A site that mixes exposed aromatic rings with amides and charges of both signs poses a chemical problem: a binder must cover the nonpolar surface without stranding the polar groups beside it. Here that site is a patch of helices and loops on the UPF0297 protein AN477_23500 from Alicyclobacillus, and the binder is an antibody Fv. All structures and binding effects described here are computed, not measured.

Target sequence: MVNFDHTMRYEAKSENEAAKKAFQLAYRALSEKGYNPVYQIAGYLISGDPAYITNHLDARNTIRRIERDELIEELVRAYAEQHGQNSRG

Starting design: VH: QVQLQQSGPRLVRPSQTLSLTCAISGDSITSSGYHWSWIRQSPSRGLEWLGRTIYGGRWSNYYAVSVKSRITVNPDTSRNQFTLQLNSVTPEDTALYYCARLKFEDKGPQFFDYWGQGTLVTVSS VL: QSALTQPASVSGSPGQSITISCTGTSSDIGSYNAVSWYQQHPDKAPKVLLYDDSKRPSGVSSRFSGSKSGNTASLTISGLQAEDQADYHCSSSASPLSEVFGGGTKLTVL

This is the structural model for those sequences.
């Protein structure tokens, strides 16, 4: 992103909407198939092997379009936001 | 068909490094849906998973807590093989060592479908 | 100490049914942790009998069946035959990247 504005245009850690939607879809798809979504998503993030994510609802392809470091960054951002780790707006 | 062929020394002295190789034929070590593991077996502890190497665009490794400080698993894509290195061995590391392929279904890793022939490694002075 | 508990030995006569149990914690077995079972004859590598609690790979006899209830998985062998005499191991994916094994069960066919 071109930074012609100040840091607040990023907000305290700009949401990555594509990553957020990919996680939501993967969680839903895995849950519908009766899998443990937390285990499966963690397995994918740690290993990079997309076989952890079901093809159901096209979840595997959707999450693969996003680099794993971007996915992990969004998790850290979301966790920090939820727990008040970032007091700046 | 897929075959896992093990090689390496069968006698290792205490404090040295145990080194084993698993050569894969009939499939690629980078094939999606498979993880490549080392497992050992002893009369007192039974089967014990030691660690794995995983290809997901890059290689990553994950090890059992009991050996994590001493173990390295190294894939070699060009030779289609992977190795086990276990440092600072003691007589308690004496075991029958297997390499194995861990196969996925939709739930992630499910079972070890191909095993090497086994290598009995004795750690003794 | 194995993470999963199996009986050390079981025995049965030809034609009988026997069951081998495999018990762990809820984090080791539970609803989502797939359990697999391996048969190992003397001086041979283990071979998979069941995976995902109850599924049989191609070529495995329907005499082998599996179930899971709570934190206990079970392997049942019906119509016991002499060649079923072997060691049997259960295994679980205890975390996303960790595997654990049971201590093994020696089956003797009388």
């Amino acid at each position: 992103m071109v930074n012609f504005d100040h840091t607040m245009r990023y907000e305290a850690k700009s949401e990555n909407e594509a990553a957020k939607k990919a996680f939501q879809l993967a969680y839903r798809a895995l849950s519908e198939k009766g899998y443990n979504p937390v285990y499966q998503i963690a397995g994918y993030l740690i290993s990079g092997d997309p076989a952890y994510i079901t093809n159901h609802l096209d979840a595997r392809n959707t999450i693969r379009r996003i680099e794993r470091d971007e996915l992990i960054e969004e998790l850290v951002r979301a966790y920090a936001e939820q727990h008040g780790q970032n007091s700046r707006g | 068909q897929v075959q896992l062929q093990q090689s390496g020394p069968r006698l290792v002295r205490p404090s040295q490094t145990l080194s084993l190789t698993c050569a894969i034929s009939g499939d690629s070590i980078t094939s999606s849906g498979y993880h490549w593991s080392w497992i050992r077996q002893s009369p007192s502890r039974g089967l014990e998973w030691l660690g794995r190497t995983i290809y997901g665009g890059r290689w990553s490794n994950y090890y059992a807590v009991s050996v994590k400080s001493r173990i390295t698993v190294n894939p070699d894509t060009s030779r289609n093989q992977f190795t086990l290195q276990l440092n600072s061995v003691t007589p308690e590391d004496t075991a029958l060592y297997y390499c194995a392929r861990l196969k996925f279904e939709d739930k992630g890793p499910q079972f070890f479908d191909y095993w090497g022939q086994g290598t009995l490694v004795t750690v003794s002075s | 100490q194995s993470a999963l508990t199996q009986p050390a030995s079981v025995s049965g006569s030809p034609g009988q049914s026997i069951t081998i149990s495999c018990t762990g914690t809820s984090s080791d077995i539970g609803s989502y942790n797939a359990v697999s079972w391996y048969q190992q004859h003397p001086d041979k590598a283990p071979k998979v009998l069941l995976y995902d609690d109850s599924k049989r790979p191609s070529g495995v006899s329907s005499r082998f069946s599996g179930s899971k209830s709570g934190n206990t998985a079970s392997l049942t062998i019906s119509g016991l035959q002499a060649e079923d005499q072997a060691d049997y191991h259960c295994s679980s994916s205890a975390s996303p990247l960790s595997e654990v094994f049971g201590g093994g069960t020696k089956l003797t066919v009388l």

Numbering runs sequentially along each chain rather than by an antibody scheme. At the start, heavy-chain H35 hydrogen-bonds to target D49 and rests against target Y52, while the light chain covers target N36, Y39 and I46. Each step modifies the current lead, the best design so far.

Step 1 combines heavy-chain F104→P with light-chain S95→T. The phenylalanine lies against target A51 and Y52, and the serine grazes target Y39. Predicted binding versus the current lead is weaker, and no reliable bound structure emerges. Losing the aromatic ring is a plausible cause, but the two replacements cannot be separated.

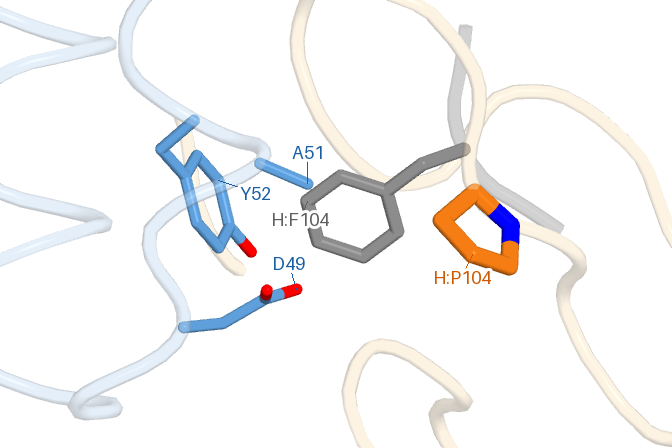
Heavy-chain F104→P beside target D49, A51 and Y52, with the old side chain gray, the new one orange and target residues blue. These views use one predicted model apiece and draw its polar contacts as dashes; the description keeps to bonds found in a majority of the models.

Step 2 pairs heavy-chain G33→A, at the edge of target D49 and A51, with light-chain S95→R, next to target Y39. For this variant, predicted affinity stays level. Both positions remain marginal contacts, and heavy-chain D106 reaches target N55 without evident benefit.

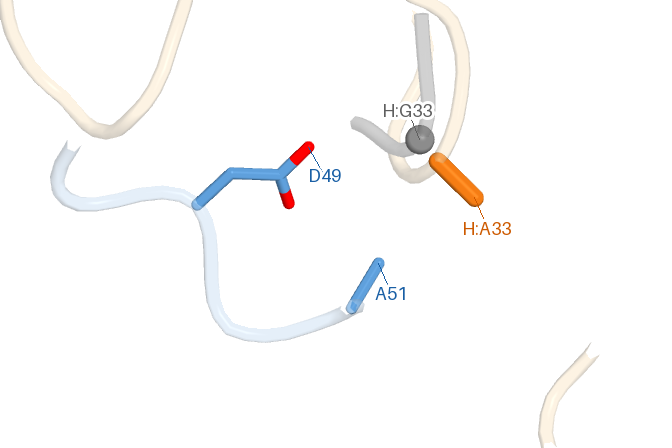
Heavy-chain G33→A near target D49 and A51.

Step 3 makes heavy-chain S32→L and light-chain A94→S. The old serine brushes target D49 and P50, while the alanine has a backbone hydrogen bond with target Y39. Computed affinity stands level with that of the current lead. Leucine only skims D49, and the backbone bond survives, as expected of one that needs no particular side chain.

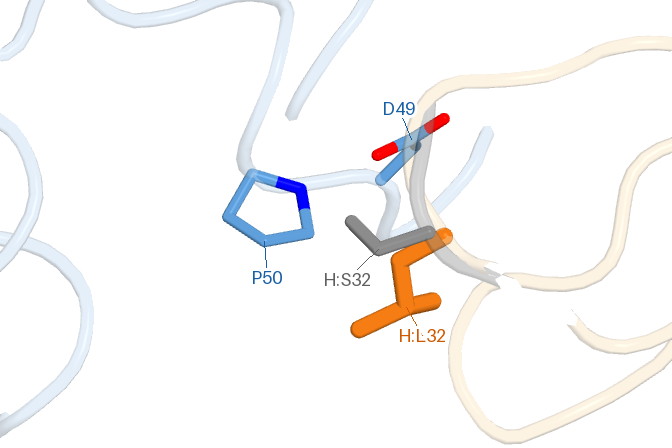
Heavy-chain S32→L near target D49 and P50.

Step 4 tries light-chain S95→R alone, at the fringe of target Y39. The variant is predicted to associate as readily as the current lead. R95 gains a backbone hydrogen bond with Y39 while light-chain A94 loses its own, apparently an even trade.

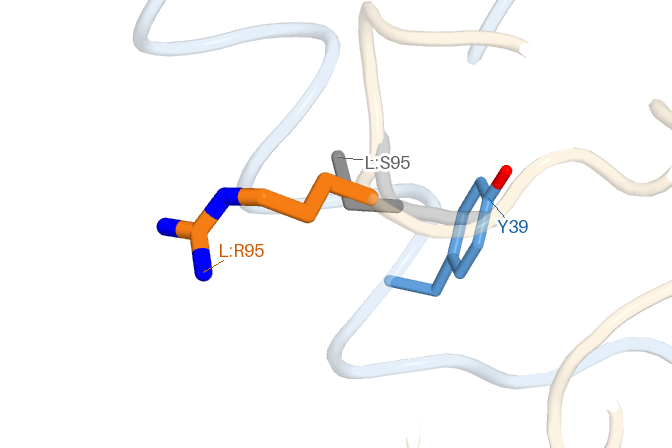
Light-chain S95→R beside target Y39.

Step 5 trims the same serine beside target Y39 with light-chain S95→A. Placed in the current lead, it leaves modelled binding where it was. Alanine also grazes Y39, suggesting that the serine hydroxyl is dispensable.

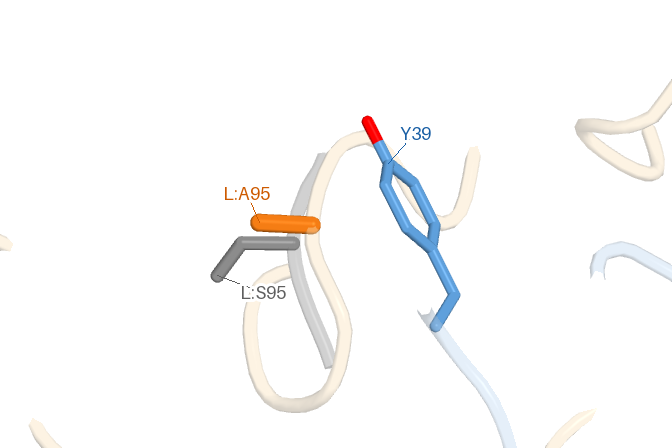
Light-chain S95→A beside target Y39.

Step 6, light-chain L97→W, enlarges a residue resting on target I46. Against the current lead, predicted binding is equivalent. Tryptophan lies on target A42 and G43 instead, and the heavy chain gains backbone hydrogen bonds with target Y35. Light-chain contacts from A94 to target Y39 and from P96 to target A42 disappear, so gains and losses may cancel.

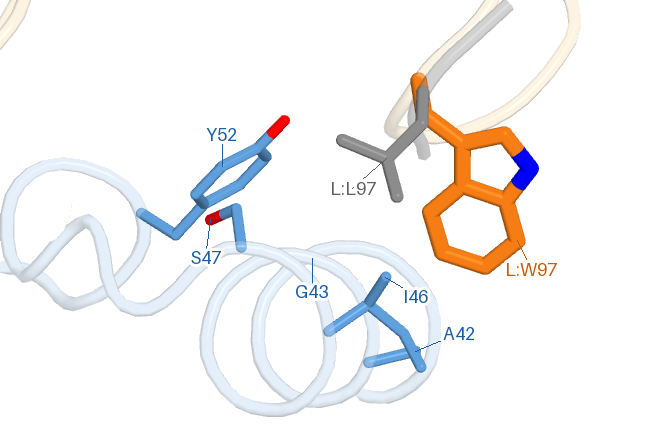
Light-chain L97→W among target A42, G43 and I46.

Step 7 brings heavy-chain S32→T and light-chain S95→D, replacing serines that lightly touch target D49 and P50, and target Y39, respectively. Expected affinity holds steady. Threonine settles against P50 and aspartate stays peripheral, while light-chain P96 slips off target A42.

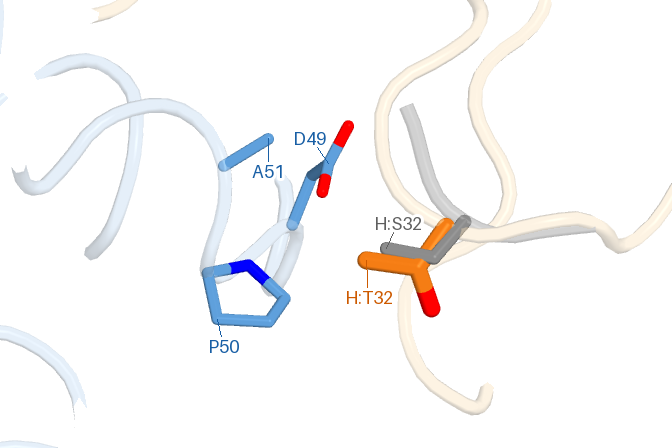
Heavy-chain S32→T near target D49, P50 and A51.

Step 8 combines heavy-chain S32→D, beside target D49 and P50, with heavy-chain S60→A, which skirts target I46 and S47. Predicted affinity stands level, so the starting design remains the current lead. The aspartate sits near the like charge of D49 with no apparent cost, perhaps because water screens it.

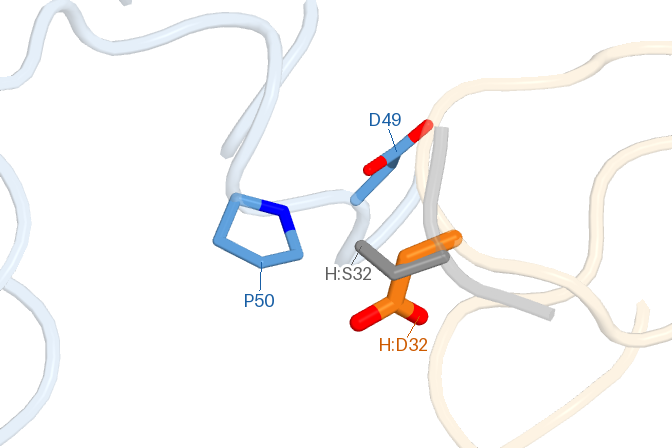
Heavy-chain S32→D near target D49 and P50.

Step 9 makes light-chain A34→Y and A94→V. A34 has no consistent target contact, and A94 has its backbone bond with target Y39. The variant is predicted to associate more readily and becomes the current lead. Y34 lies against target Y39 and Q40 and hydrogen-bonds to Q40 and the backbone of target N36, while V94 keeps only a glancing contact. A ring tipped with a hydroxyl suits this mixed surface and probably explains the gain, though neither replacement is tested alone.

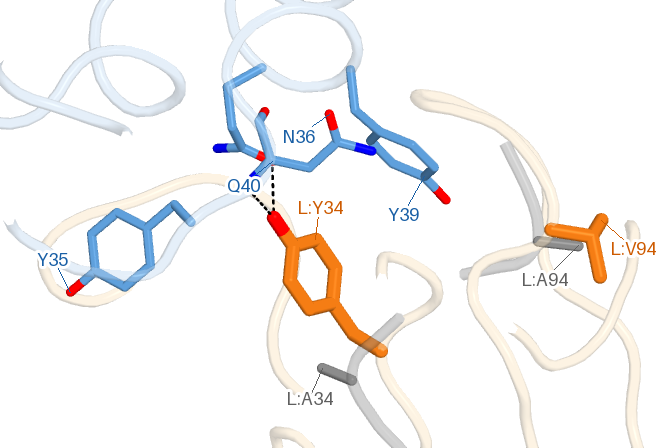
Light-chain A34→Y and A94→V with target Y35, N36, Y39 and Q40.

Step 10 introduces heavy-chain G33→K and light-chain S95→V, at residues that now form backbone hydrogen bonds with target D49 and Y39, respectively. In the current lead, the pair shifts predicted binding sharply for the worse. With no dependable bound structure, crowding by lysine or backbone strain from branched valine can only be guessed at.

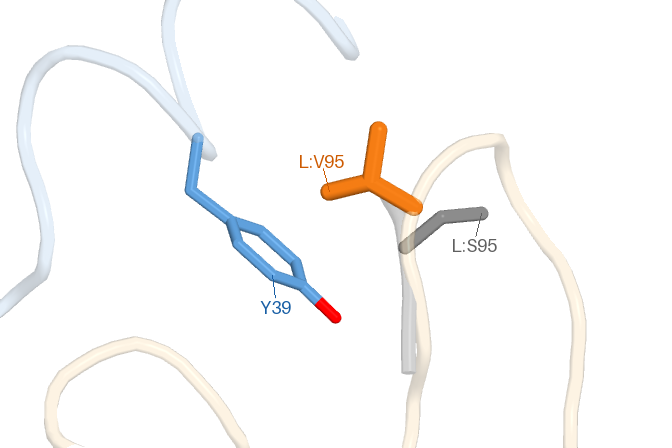
Light-chain S95→V beside target Y39, overlaid on the earlier design's pose.

Step 11 makes heavy-chain S32→H and S60→Y. S32 now hydrogen-bonds to target D49, and S60 grazes target I46 and S47. Modelled binding versus the current lead is equivalent. Histidine trades the bond for contact with target P50, and tyrosine covers I46 and S47. Heavy-chain K107 also moves near the positive target R60, possibly offsetting the added packing.

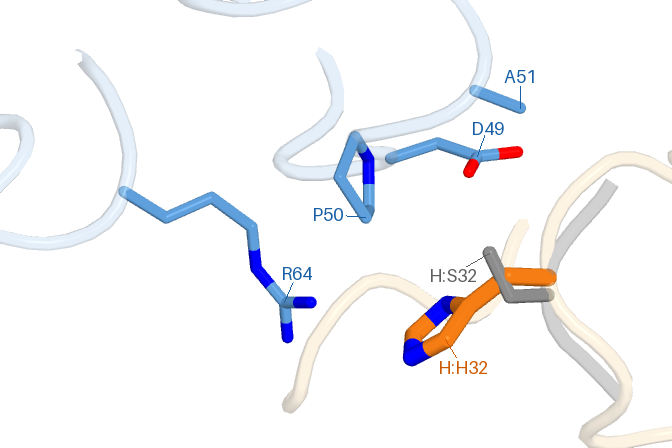
Heavy-chain S32→H near target D49, P50 and A51.

Step 12 pairs heavy-chain S32→R, at that bond to target D49, with light-chain P96→E. The proline rests on target Y39 and has a backbone hydrogen bond with target Y52. Predicted affinity falls steeply, and the complex cannot be placed with confidence. Since heavy-chain position 32 tolerates several other residues, the likelier cause is putting a flexible, charged side chain in proline's nonpolar seat.

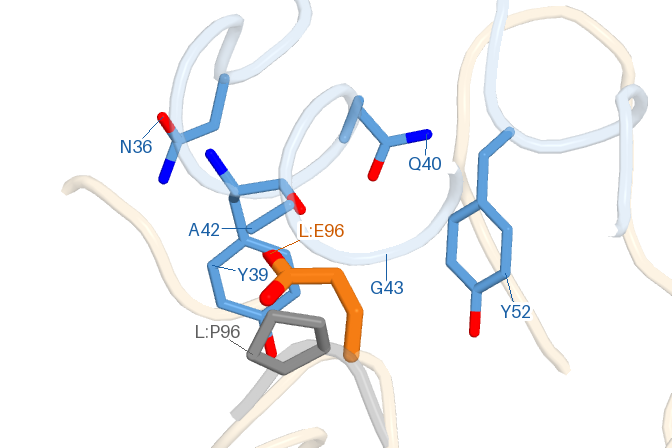
Light-chain P96→E among target Y39, A42, G43 and Y52, overlaid on the earlier design's pose.

Step 13 combines heavy-chain G56→A with light-chain Y32→F. The glycine lightly touches target S47, G48, D49 and R68, and the tyrosine lies against target Y35 and N36. Computed affinity stands above that of the current lead, and both replacements are kept. A56 packs against D49, while F32 stays on N36 and adds a backbone hydrogen bond to it. Heavy-chain Y62 and G108 gain hydrogen bonds with target I46 and Q40, respectively, suggesting a closer overall fit that either replacement could have caused.

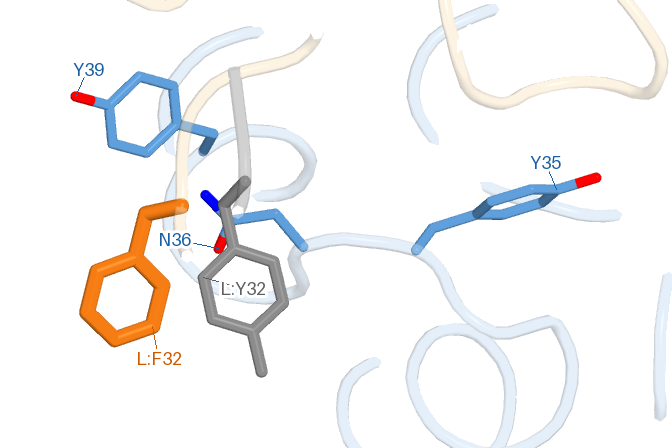
Light-chain Y32→F with target Y35, N36 and Y39.

Step 14, heavy-chain D106→V, replaces an aspartate that forms a salt bridge with target K33 and a hydrogen bond with target Y35. The variant is predicted to associate far less readily than the current lead. Valine makes a backbone bond with Y35 but cannot pair with lysine, and the bond from heavy-chain G108 to target Q40 also goes. The carboxylate probably helps anchor this loop.

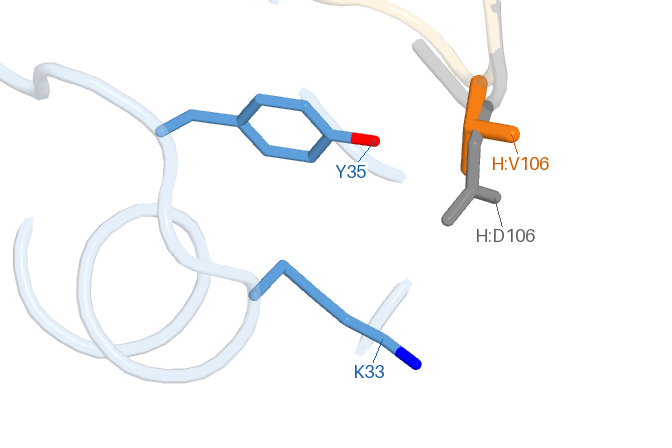
Heavy-chain D106→V with target K33 and Y35.

Step 15 makes heavy-chain D106→W, at the same contacts with target K33 and Y35, and light-chain F32→Q, whose ring rests on target N36. Together they shift modelled binding very unfavorably, leaving no trustworthy bound structure. This fits a need for the salt bridge, although tryptophan's bulk or the missing phenyl ring may contribute.

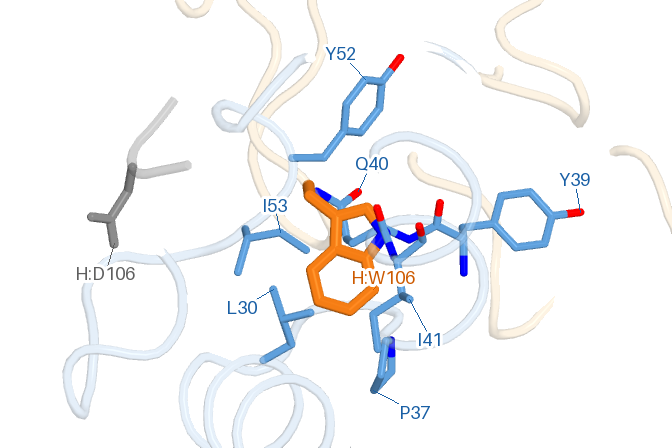
Heavy-chain D106→W overlaid on the earlier design's pose, with target Y39, Q40, Y52 and I53.

Step 16 pairs light-chain F32→Y, on target N36, with light-chain P96→V, where proline now fits against target Y39, A42 and G43. Predicted affinity falls far below that of the current lead. Tyrosine still touches N36 but loses the backbone bond. Valine keeps the backbone bond with target Y52 yet lies on target A42 and I46, leaving Y39 and G43. Because earlier leads carried the tyrosine, suspicion falls more on losing proline, though this is not isolated.

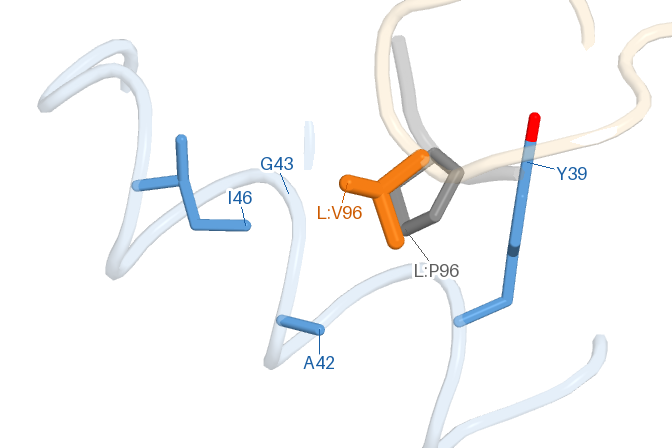
Light-chain P96→V among target Y39, A42, G43 and I46.

Step 17, heavy-chain K107→A, shortens a lysine that touches target T54 and R60, close to the arginine's positive charge. Predicted affinity stands above that of the current lead, and the replacement is kept. Alanine nestles against target I53 and T54, probably preserving useful packing while relieving repulsion.

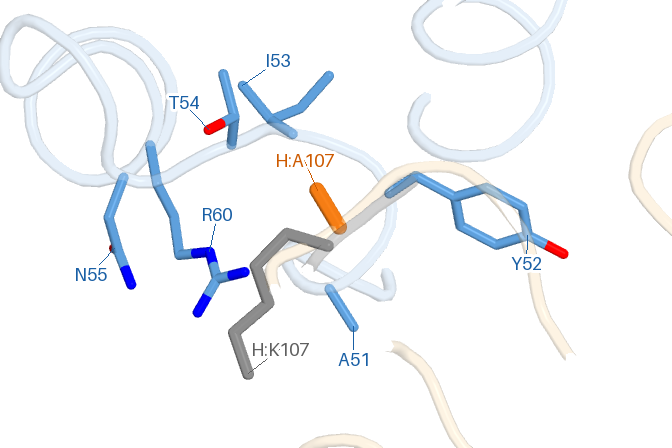
Heavy-chain K107→A with target I53, T54 and R60.

The best design overall carries heavy-chain G56→A and K107→A with light-chain Y32→F, A34→Y and A94→V. It is predicted to bind far better than the start, with a confidently modelled interface.

Final design: VH: QVQLQQSGPRLVRPSQTLSLTCAISGDSITSSGYHWSWIRQSPSRGLEWLGRTIYAGRWSNYYAVSVKSRITVNPDTSRNQFTLQLNSVTPEDTALYYCARLKFEDAGPQFFDYWGQGTLVTVSS VL: QSALTQPASVSGSPGQSITISCTGTSSDIGSFNYVSWYQQHPDKAPKVLLYDDSKRPSGVSSRFSGSKSGNTASLTISGLQAEDQADYHCSSSVSPLSEVFGGGTKLTVL

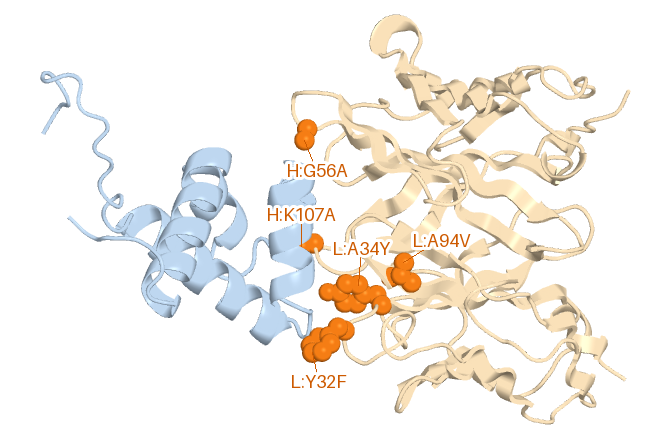
The whole final complex, with the target pale blue, the binder pale orange and side chains that differ from the start as orange spheres.

Against this target, the predictions favor an acid at heavy-chain 106 to pair with target K33, and a small neutral residue at heavy-chain 107 against target I53 and T54. Single replacements support both choices. Paired replacements suggest tyrosine at light-chain 34 for target N36, Y39 and Q40, proline at light-chain 96 on the target helix, phenylalanine at light-chain 32 and heavy-chain 104, and alanine at heavy-chain 56. Heavy-chain H35 contacts target D49 and Y52 in both the starting and final designs but is never varied.

Heavy-chain 32 and 60 and light-chain 95 accept several side chains without predicted gain. The predictions argue against breaking the salt bridge or placing a positive charge near target R60 and, less certainly, against replacing light-chain P96 or heavy-chain F104, or putting lysine at heavy-chain 33 or threonine or valine at light-chain 95.